Mutating an antibody against a cysteine-rich CPCC domain-containing protein

A phenylalanine, flanked in sequence by acidic residues, stood out on one strand of the target, a cysteine-rich CPCC domain-containing protein. The binder was an antibody Fv. Its heavy chain (HC) and light chain (LC) are each numbered sequentially here.

Target sequence: MNDETICPLCGQHHFEENDDFEECPVCGWVNDGVQRADPDYRGGYNRISLNEAKKKFAAGKKVFD

Starting antibody: VH: QVQLVQSGAEVKKPGSSVKVSCKASGGTFRSLVLSWVRQAPGQGLEWMGWIDIGDGETNYAQKFQGRVIITADESSNTAYMELNSLKSEDTAVYYCAKLVRFYDALTDGPVGMLLSIWGQGTMVTVSS VL: DIVLTQTPLSLPVSLGDQASISCRSSQSVVDSNGDSELHWYLQKPGQSPKLLIYKASYRFSGVPDRFSGSGSGTDFTLKISRVEAEDLGVYFCSQGLYDPPITFGAGTKLELK

Folding the sequences together gives this model.
Amino acid sequence: MNDETICPLCGQHHFEENDDFEECPVCGWVNDGVQRADPDYRGGYNRISLNEAKKKFAAGKKVFD
Amino acid sequence: QVQLVQSGAEVKKPGSSVKVSCKASGGTFRSLVLSWVRQAPGQGLEWMGWIDIGDGETNYAQKFQGRVIITADESSNTAYMELNSLKSEDTAVYYCAKLVRFYDALTDGPVGMLLSIWGQGTMVTVSS
Amino acid sequence: DIVLTQTPLSLPVSLGDQASISCRSSQSVVDSNGDSELHWYLQKPGQSPKLLIYKASYRFSGVPDRFSGSGSGTDFTLKISRVEAEDLGVYFCSQGLYDPPITFGAGTKLELK
């Protein structure tokens, strides 16, 4: 498996082929390829950007309302 | 990965109704929005409507308003599309598909959608 | 409703050819984020449609890189750099701008000469 299959938020789930727009069962991050490629992008499936989510996650804060 | 499996082919008489099922697996059912699309033989694709499983909200294409009812049963992870007052023109393959929404970066309102995963289709034939 | 016009309706090819399919919308499909809500599906013979390209240019997971999409606003193109036998079927463009209905082009049949 390559690193692009690992949930970019929690690192605890491996997405399979054709898992675009599927939810990570560990942390709730949805596998949006645009947000993975542009981690500041907010207009995807996840209402916050990957970088915003990472800040909350690293701080131990609630990532999703 | 979400998988969508539909009920088998049906042959119906004009004036009757059909109810097609779409069983979802491999994800969280309440998180899904499921859409229905049909394709008459040799023809293109026609969107019929969707159901947001989590809140039960439906949206129907104007052409089908009053004839289509889309429902879901959380206990069986199954959505249904019922089409009433069937005519020969309703002969088609009926698909369910996972609807994905995109949101506005500033307002969080929905701005776009697509159909990511499709069921295998259900042939409905309406003939006398 | 937004009308999508695909050209050509039939595209005969030899394996290894480059193929190009056009989709033109009756009005802009740009959303408030600046993204074009124009998507491409392939329906292989006897199968359901499958998503290939979304938001004009992003490949869905598992789609080979010989598929590329381009365009913005009203004019869109799907290209296949080297057609393989598994690429044969009907290609549909679709718009998904939020304010239903979702609409589809009539399809382009990619077939062997």
């Amino acid at each position: 498996m390559n690193d692009e299959t690992i949930c970019p938020l929690c690192g605890q789930h491996h997405f399979e082929e054709n898992d675009d727009f599927e939810e990570c069962p560990v942390c709730g991050w949805v596998n949006d390829g645009v947000q993975r490629a542009d981690p500041d992008y907010r207009g995807g499936y996840n209402r916050i950007s990957l970088n915003e989510a990472k800040k909350k996650f690293a701080a131990g804060k609630k990532v999703f309302d | 990965q979400v998988q969508l499996v539909q009920s088998g082919a049906e042959v119906k008489k004009p004036g009757s109704s059909v109810k097609v099922s779409c069983k979802a697996s491999g994800g969280t059912f309440r998180s899904l929005v499921l859409s229905w699309v049909r394709q008459a033989p040799g023809q293109g694709l026609e969107w019929m409507g969707w159901i947001d499983i989590g809140d039960g909200e439906t949206n129907y294409a104007q052409k089908f308003q009053g004839r289509v009812i889309i429902t879901a049963d959380e206990s069986s992870n199954t959505a249904y599309m019922e089409l009433n007052s069937l005519k020969s023109e309703d002969t088609a393959v009926y698909y369910c598909a996972k609807l994905v929404r995109f949101y506005d970066a500033l307002t969080d309102g929905p701005v776009g959608m697509l159909l990511s995963i499709w069921g295998q289709g259900t042939m409905v034939t309406v003939s006398s | 409703d937004i009308v999508l016009t695909q050209t050509p309706l039939s595209l005969p090819v030899s394996l290894g050819d480059q193929a190009s399919i056009s989709c033109r919308s009756s009005q802009s499909v740009v959303d408030s984020n600046g993204d074009s809500e124009l998507h491409w599906y392939l329906q292989k013979p006897g199968q359901s449609p499958k998503l290939l390209i979304y938001k004009a240019s992003y490949r869905f997971s598992g789609v080979p890189d010989r598929f590329s999409g381009s365009g913005s606003g009203t004019d869109f193109t799907l290209k296949i750099s080297r057609v393989e036998a598994e690429d044969l079927g009907v290609y549909f463009c679709s718009q998904g701008l939020y304010d239903p209905p979702i609409t589809f082009g009539a399809g382009t049949k990619l077939e062997l000469k």

All structures and changes in binding came from computation, not experiment. Each trial was built on, and compared with, the best design so far, called the incumbent. The starting antibody had no reliable bound pose, so its contacts could not be assigned.

1. The first trial changed HC alanine 105 and aspartate 108, both in CDR-H3, to phenylalanine. The variant was predicted to bind more weakly. No settled pose emerged, so neither added ring could be tied to the loss.

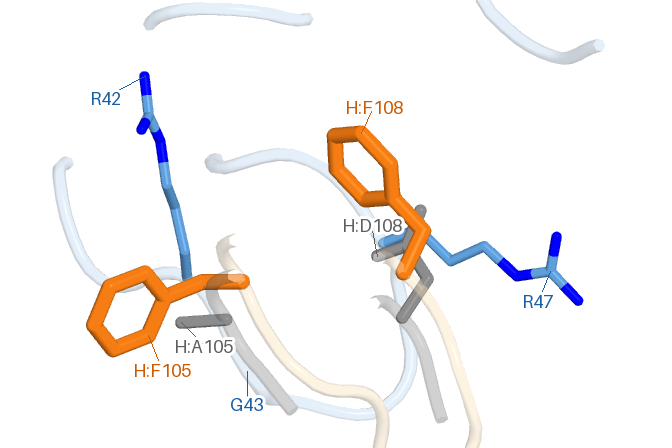
HC Ala105 and Asp108 to phenylalanine, with target Arg42, Gly43 and Arg47 (old side chains gray, new ones orange, target residues blue). Only one of the repeated predictions is pictured each time, with dashes for its possible hydrogen bonds; a bond that most other predictions lack is treated as absent in the text.

2. HC lysine 98 to glutamine, in CDR-H3, was paired with LC tyrosine 58 to leucine, in CDR-L2. Binding became less likely, by the model, and the pose stayed uncertain. Giving up a positive charge may have been costly against this acidic target, though the lost ring could also have mattered.

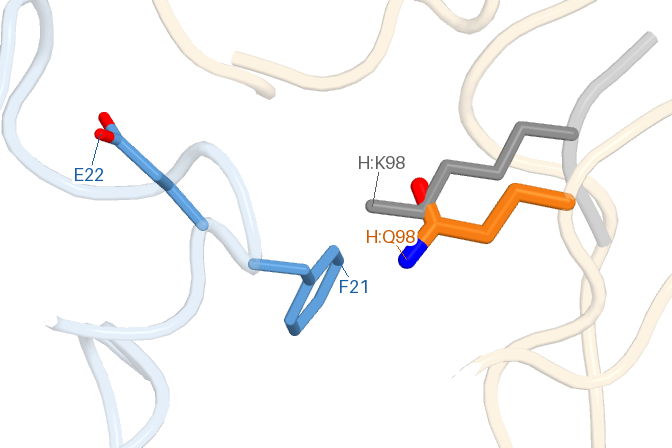
HC Lys98 to glutamine, with target Phe21 and Glu22.

3. HC valine 100 to leucine lengthened a hydrophobic side chain in CDR-H3. Predicted binding weakened. With the pose unresolved, no contact explained why so conservative a mutation hurt.

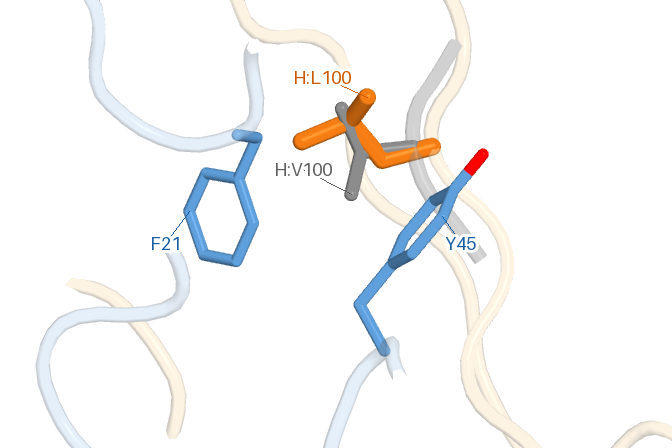
HC Val100 to leucine, with target Phe21 and Tyr45.

4. LC serine 61 to tyrosine put a large ring in CDR-L2. This antibody was less likely to bind, by the model. It still lacked a dependable pose, but the position may have had little room for bulk.

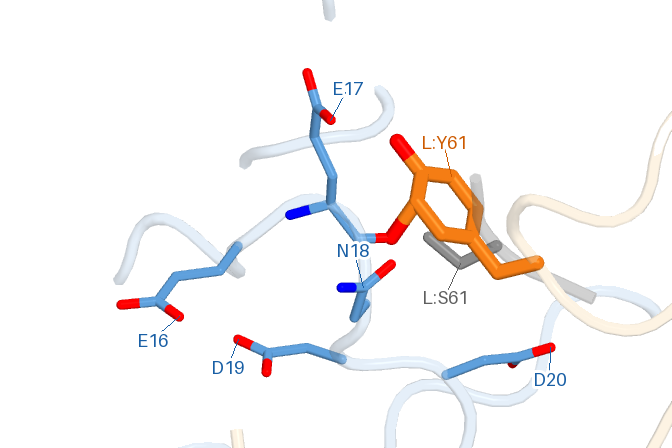
LC Ser61 to tyrosine, with target Glu16 through Asp20.

5. HC valine 100 to leucine returned, alongside LC lysine 55 and serine 61 to arginine, both in CDR-L2. The prediction was for weaker binding, with no clear pose. Extra positive charge had not rescued the leucine variant.

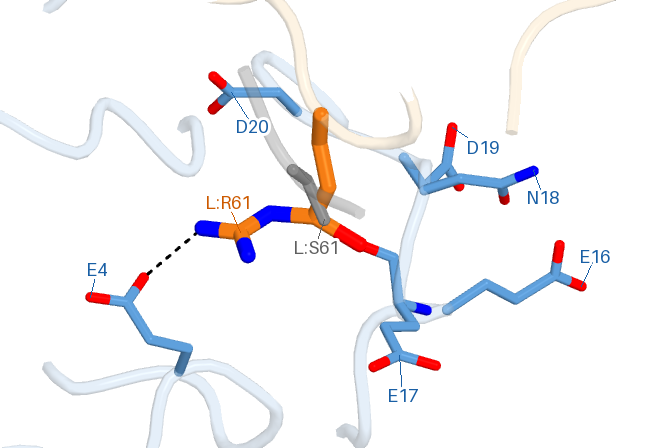
LC Ser61 to arginine, with target Glu4 and Glu16 through Asp20.

6. Three CDR-H3 mutations came together: HC valine 100 to tryptophan, phenylalanine 102 to glutamine and alanine 105 to glutamate. The design was expected to bind more weakly. Without a trustworthy pose, the effects of bulk, polarity and charge could not be separated.

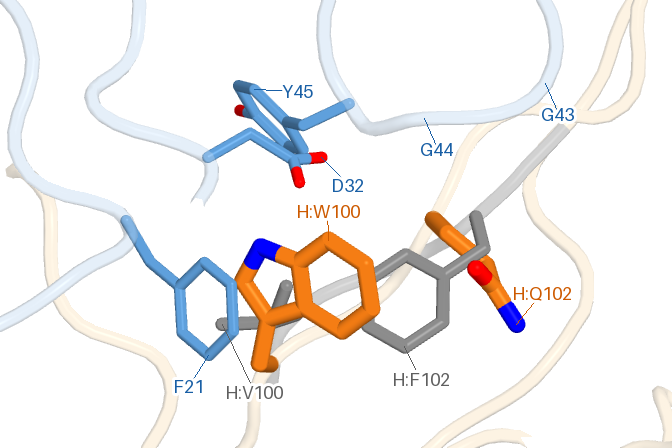
HC Val100 to tryptophan and Phe102 to glutamine, with target Phe21, Gly44 and Tyr45.

7. LC tyrosine 54 to phenylalanine, in the framework, accompanied LC tyrosine 58 to tryptophan. Predicted binding was essentially unchanged, and the incumbent stayed. The pose remained undefined, although the result hinted that these positions tolerated other aromatic rings.

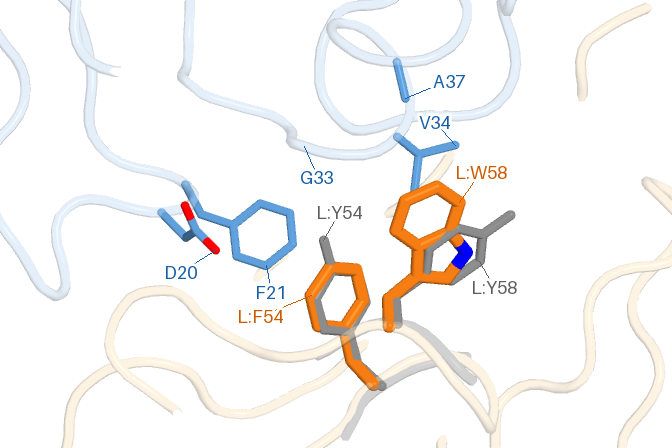
LC Tyr54 to phenylalanine and Tyr58 to tryptophan, with target Asp20, Phe21 and Val34.

8. HC arginine 101 to isoleucine and alanine 105 to glutamine, in CDR-H3, were combined with LC lysine 55 to asparagine. By the model, the variant was less likely to bind. Its placement was again uncertain; losing two positive charges or enlarging residue 105 were plausible causes.

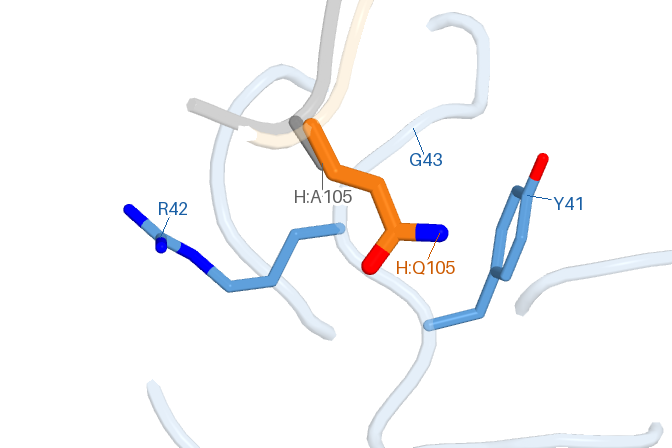
HC Ala105 to glutamine, with target Tyr41, Arg42 and Gly43.

9. HC alanine 105 and LC serine 61 were both changed to glycine. The antibody was predicted to bind more tightly and became the incumbent. A well-defined pose appeared, with the backbone of HC Gly105 hydrogen-bonded to target Arg42 and that of LC Gly61 to target Asp20. Glycine permits close approach and unusual backbone angles, which might explain why larger residues had fared poorly at both positions. Neither glycine was tested alone.

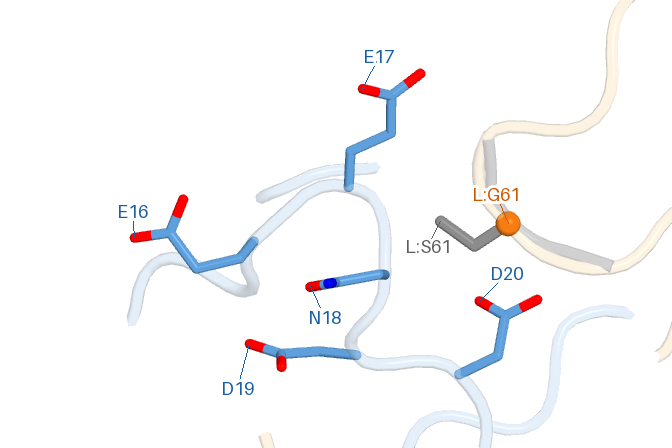
LC Ser61 to glycine, with target Glu16 through Asp20.

10. HC lysine 98 to arginine was tried with HC tyrosine 103 to glutamate, in CDR-H3. The lysine had formed a salt bridge with target Glu22 and a hydrogen bond to the Phe21 backbone. The tyrosine had bonded backbone to backbone with target Gly44 and rested against Arg47. Predicted binding held about level, so neither mutation was kept. Both replacements preserved those contacts, and the arginine also touched target Phe21. Charge at 98 and backbone at 103 seemed to matter more than exact identity.

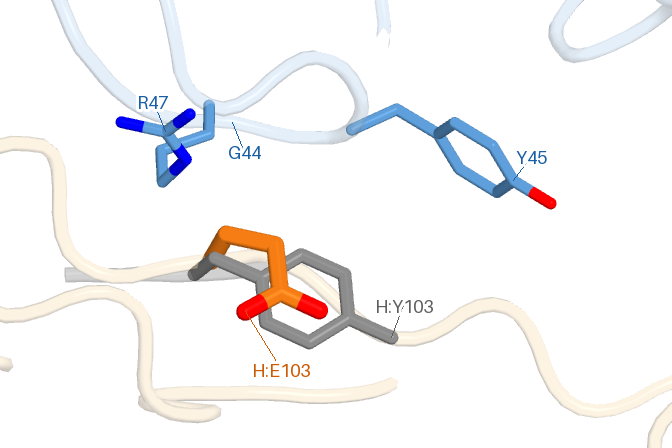
HC Tyr103 to glutamate, with target Gly44, Tyr45 and Arg47.

11. This trial combined HC serine 31 to asparagine in CDR-H1, HC tyrosine 103 to histidine and LC tyrosine 54 to leucine. The serine had grazed target Glu23, HC Tyr103 had engaged target Gly44 and Arg47, and LC Tyr54 had lain against target Phe21 and Val34. Weaker binding was predicted. The asparagine gained a hydrogen bond to target Glu23, and the histidine one to the Tyr45 backbone. However, LC Leu54 did not reach target Val34, and HC Leu114 lost target Phe21. The lost hydrophobic packing may have outweighed the polar gains.

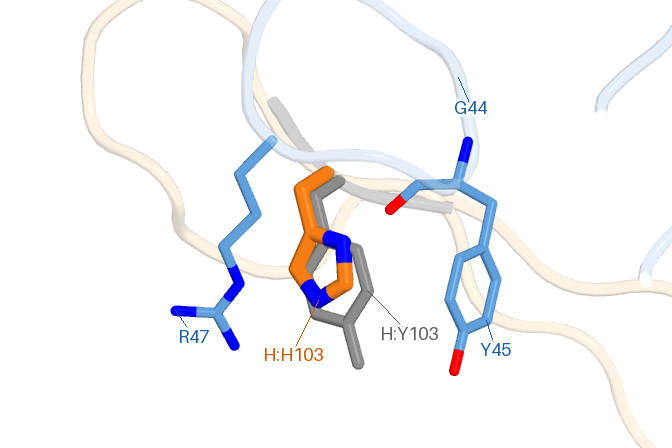
HC Tyr103 to histidine, with target Gly44, Tyr45 and Arg47.

12. HC valine 100 to leucine was joined by HC glycine 105 to serine and LC phenylalanine 60 to lysine, in CDR-L2. The valine had touched target Phe21 and Tyr45, the glycine had bonded to Arg42, and the phenylalanine had covered Asp20 and Phe21. The design was far less likely to bind, by the model, and the defined pose vanished. Any of the three could have contributed, since two altered the packing around target Phe21 and one restored a side chain at 105.

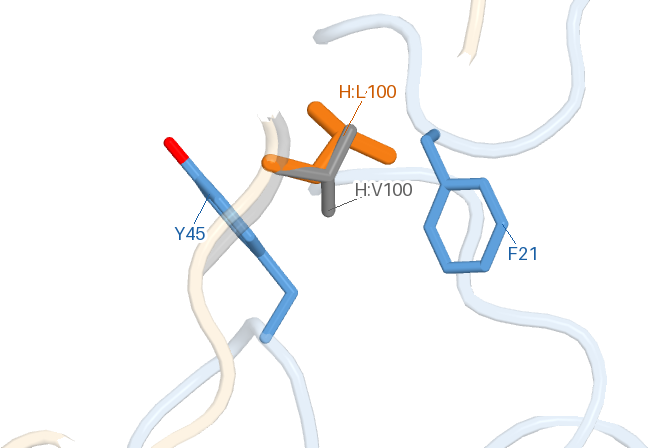
HC Val100 to leucine, with target Phe21 and Tyr45.

13. HC valine 100 to isoleucine was paired with HC leucine 114 to phenylalanine, in CDR-H3. Both old residues had contacted target Phe21, and the valine also Tyr45. The model saw little difference in binding, and the incumbent stood. The new side chains kept those partners. Isoleucine, unlike leucine, shares valine's branching beside the backbone, which perhaps suited position 100.

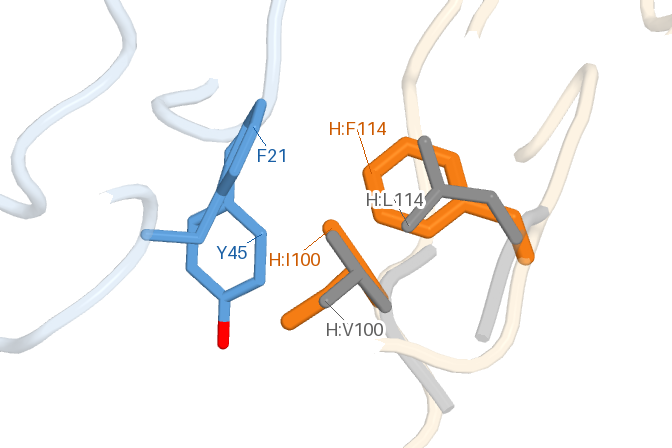
HC Val100 to isoleucine and Leu114 to phenylalanine, with target Phe21 and Tyr45.

14. HC leucine 106 to asparagine and aspartate 108 to glutamine, in CDR-H3, came with LC asparagine 33 to threonine, in CDR-L1. The leucine had lacked a lasting contact, the aspartate had leaned on target Arg47, and the asparagine had bonded to the target Gly43 backbone. Tighter binding was predicted, and all three were carried forward. HC Asn106 hydrogen-bonded to target Arg42, HC Gln108 bonded to the Arg47 backbone, and LC Thr33 settled against Gly43. LC Asp35 and Lys55 also gained contacts with target Tyr41. The amides probably suited this polar loop, though no single mutation could be credited.

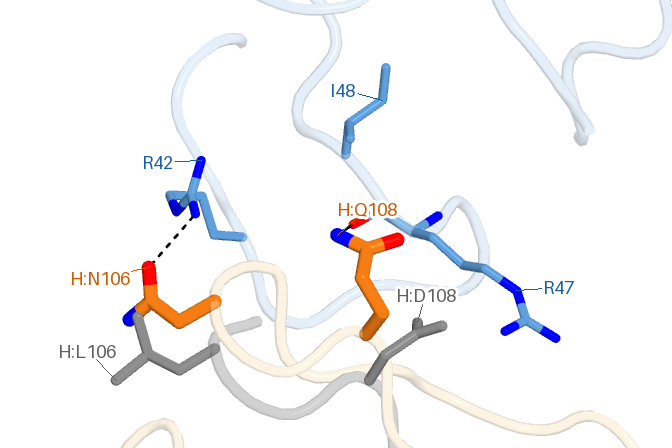
HC Leu106 to asparagine and Asp108 to glutamine, with target Arg42, Arg47 and Ile48.

15. HC valine 100 to arginine was combined with LC aspartate 35 to alanine, in CDR-L1. The valine had sat against target Phe21 and Tyr45, while the aspartate had both touched and hydrogen-bonded to target Tyr41. The variant was predicted to bind far more weakly. HC Arg100 formed a salt bridge with target Asp20 and bonded to the Asp20 and Phe21 backbone, but lost Tyr45. LC Ala35 scarcely reached target Tyr41, and the HC amino terminus lost its contacts. New polar bonds apparently could not make up for reduced packing on the two tyrosines.

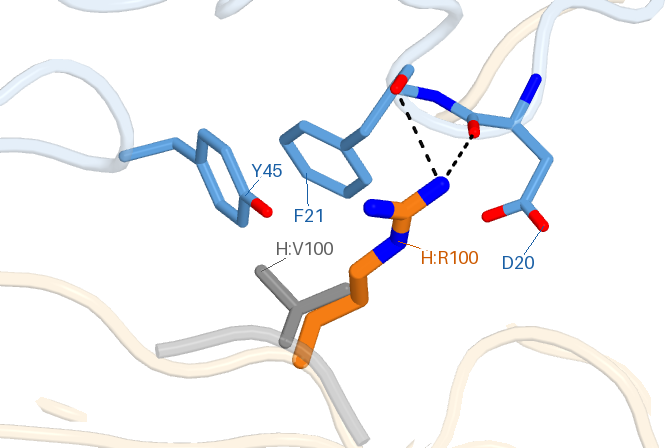
HC Val100 to arginine, with target Asp20, Phe21 and Tyr45.

16. LC aspartate 35 to phenylalanine replaced the side chain that had touched and bonded to target Tyr41. Predicted binding tightened, and this design became the incumbent. The ring lay against both target Val34 and Tyr41, while LC Thr33 shifted from target Gly43 to bond with Tyr41. A few hydrogen bonds were lost, including that of HC Ser31 to target Glu23. Broader hydrophobic cover was the likely reason for the gain.

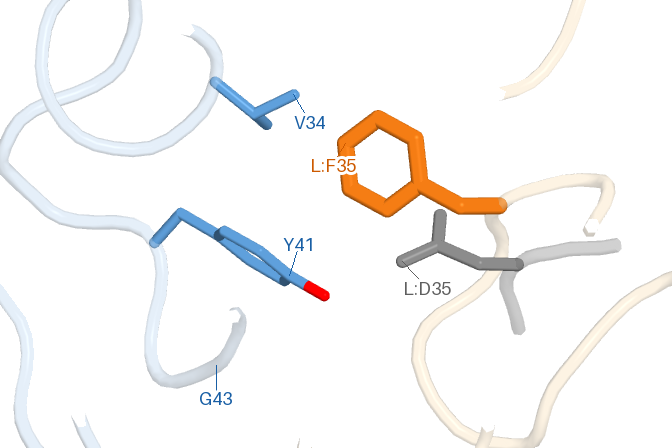
LC Asp35 to phenylalanine, with target Val34, Tyr41 and Gly43.

That design was the best overall, with a confidently modelled interface and far tighter predicted binding than the start. It carried HC Gly105, Asn106 and Gln108, and LC Thr33, Phe35 and Gly61.

Final antibody: VH: QVQLVQSGAEVKKPGSSVKVSCKASGGTFRSLVLSWVRQAPGQGLEWMGWIDIGDGETNYAQKFQGRVIITADESSNTAYMELNSLKSEDTAVYYCAKLVRFYDGNTQGPVGMLLSIWGQGTMVTVSS VL: DIVLTQTPLSLPVSLGDQASISCRSSQSVVDSTGFSELHWYLQKPGQSPKLLIYKASYRFGGVPDRFSGSGSGTDFTLKISRVEAEDLGVYFCSQGLYDPPITFGAGTKLELK

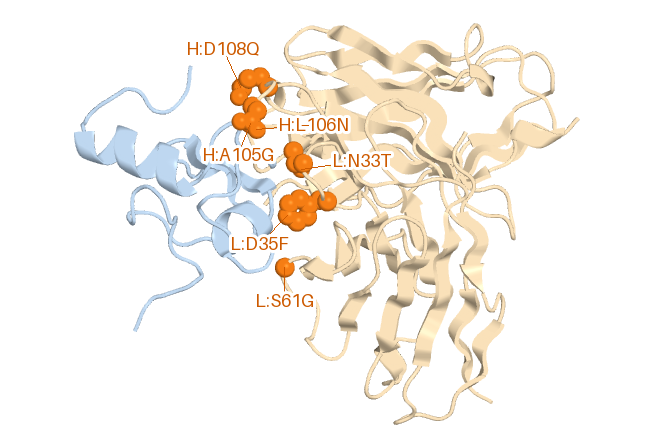
The final complex, with the target pale blue, the antibody pale orange and the mutated side chains as orange spheres.

The predictions favored a hydrophobic enclosure for target Phe21, built from HC Val100, Phe102 and Leu114 and LC Tyr54 and Phe60, with the first two also covering target Tyr45. Target Val34 was met by the rings of LC Phe35 and Tyr58, and target Tyr41 by LC Phe35 and Thr33. Around this core, the model favored a positive residue at HC 98 for target Glu22, and amides at HC 106 and 108 for target Arg42 and Arg47. Backbone bonds came from HC 103 and from glycines at HC 105 and LC 61, while the first two HC residues held target Asn18, Asp19 and Glu22.

The mutations to avoid, by these predictions, were leucine at HC 100 and tyrosine at LC 61, each unfavorable alone. On the weaker evidence of combined mutations, so were bulk or charge at HC 100, larger residues at HC 105, and any exchange of packing on the target's hydrophobic residues for extra polar bonds.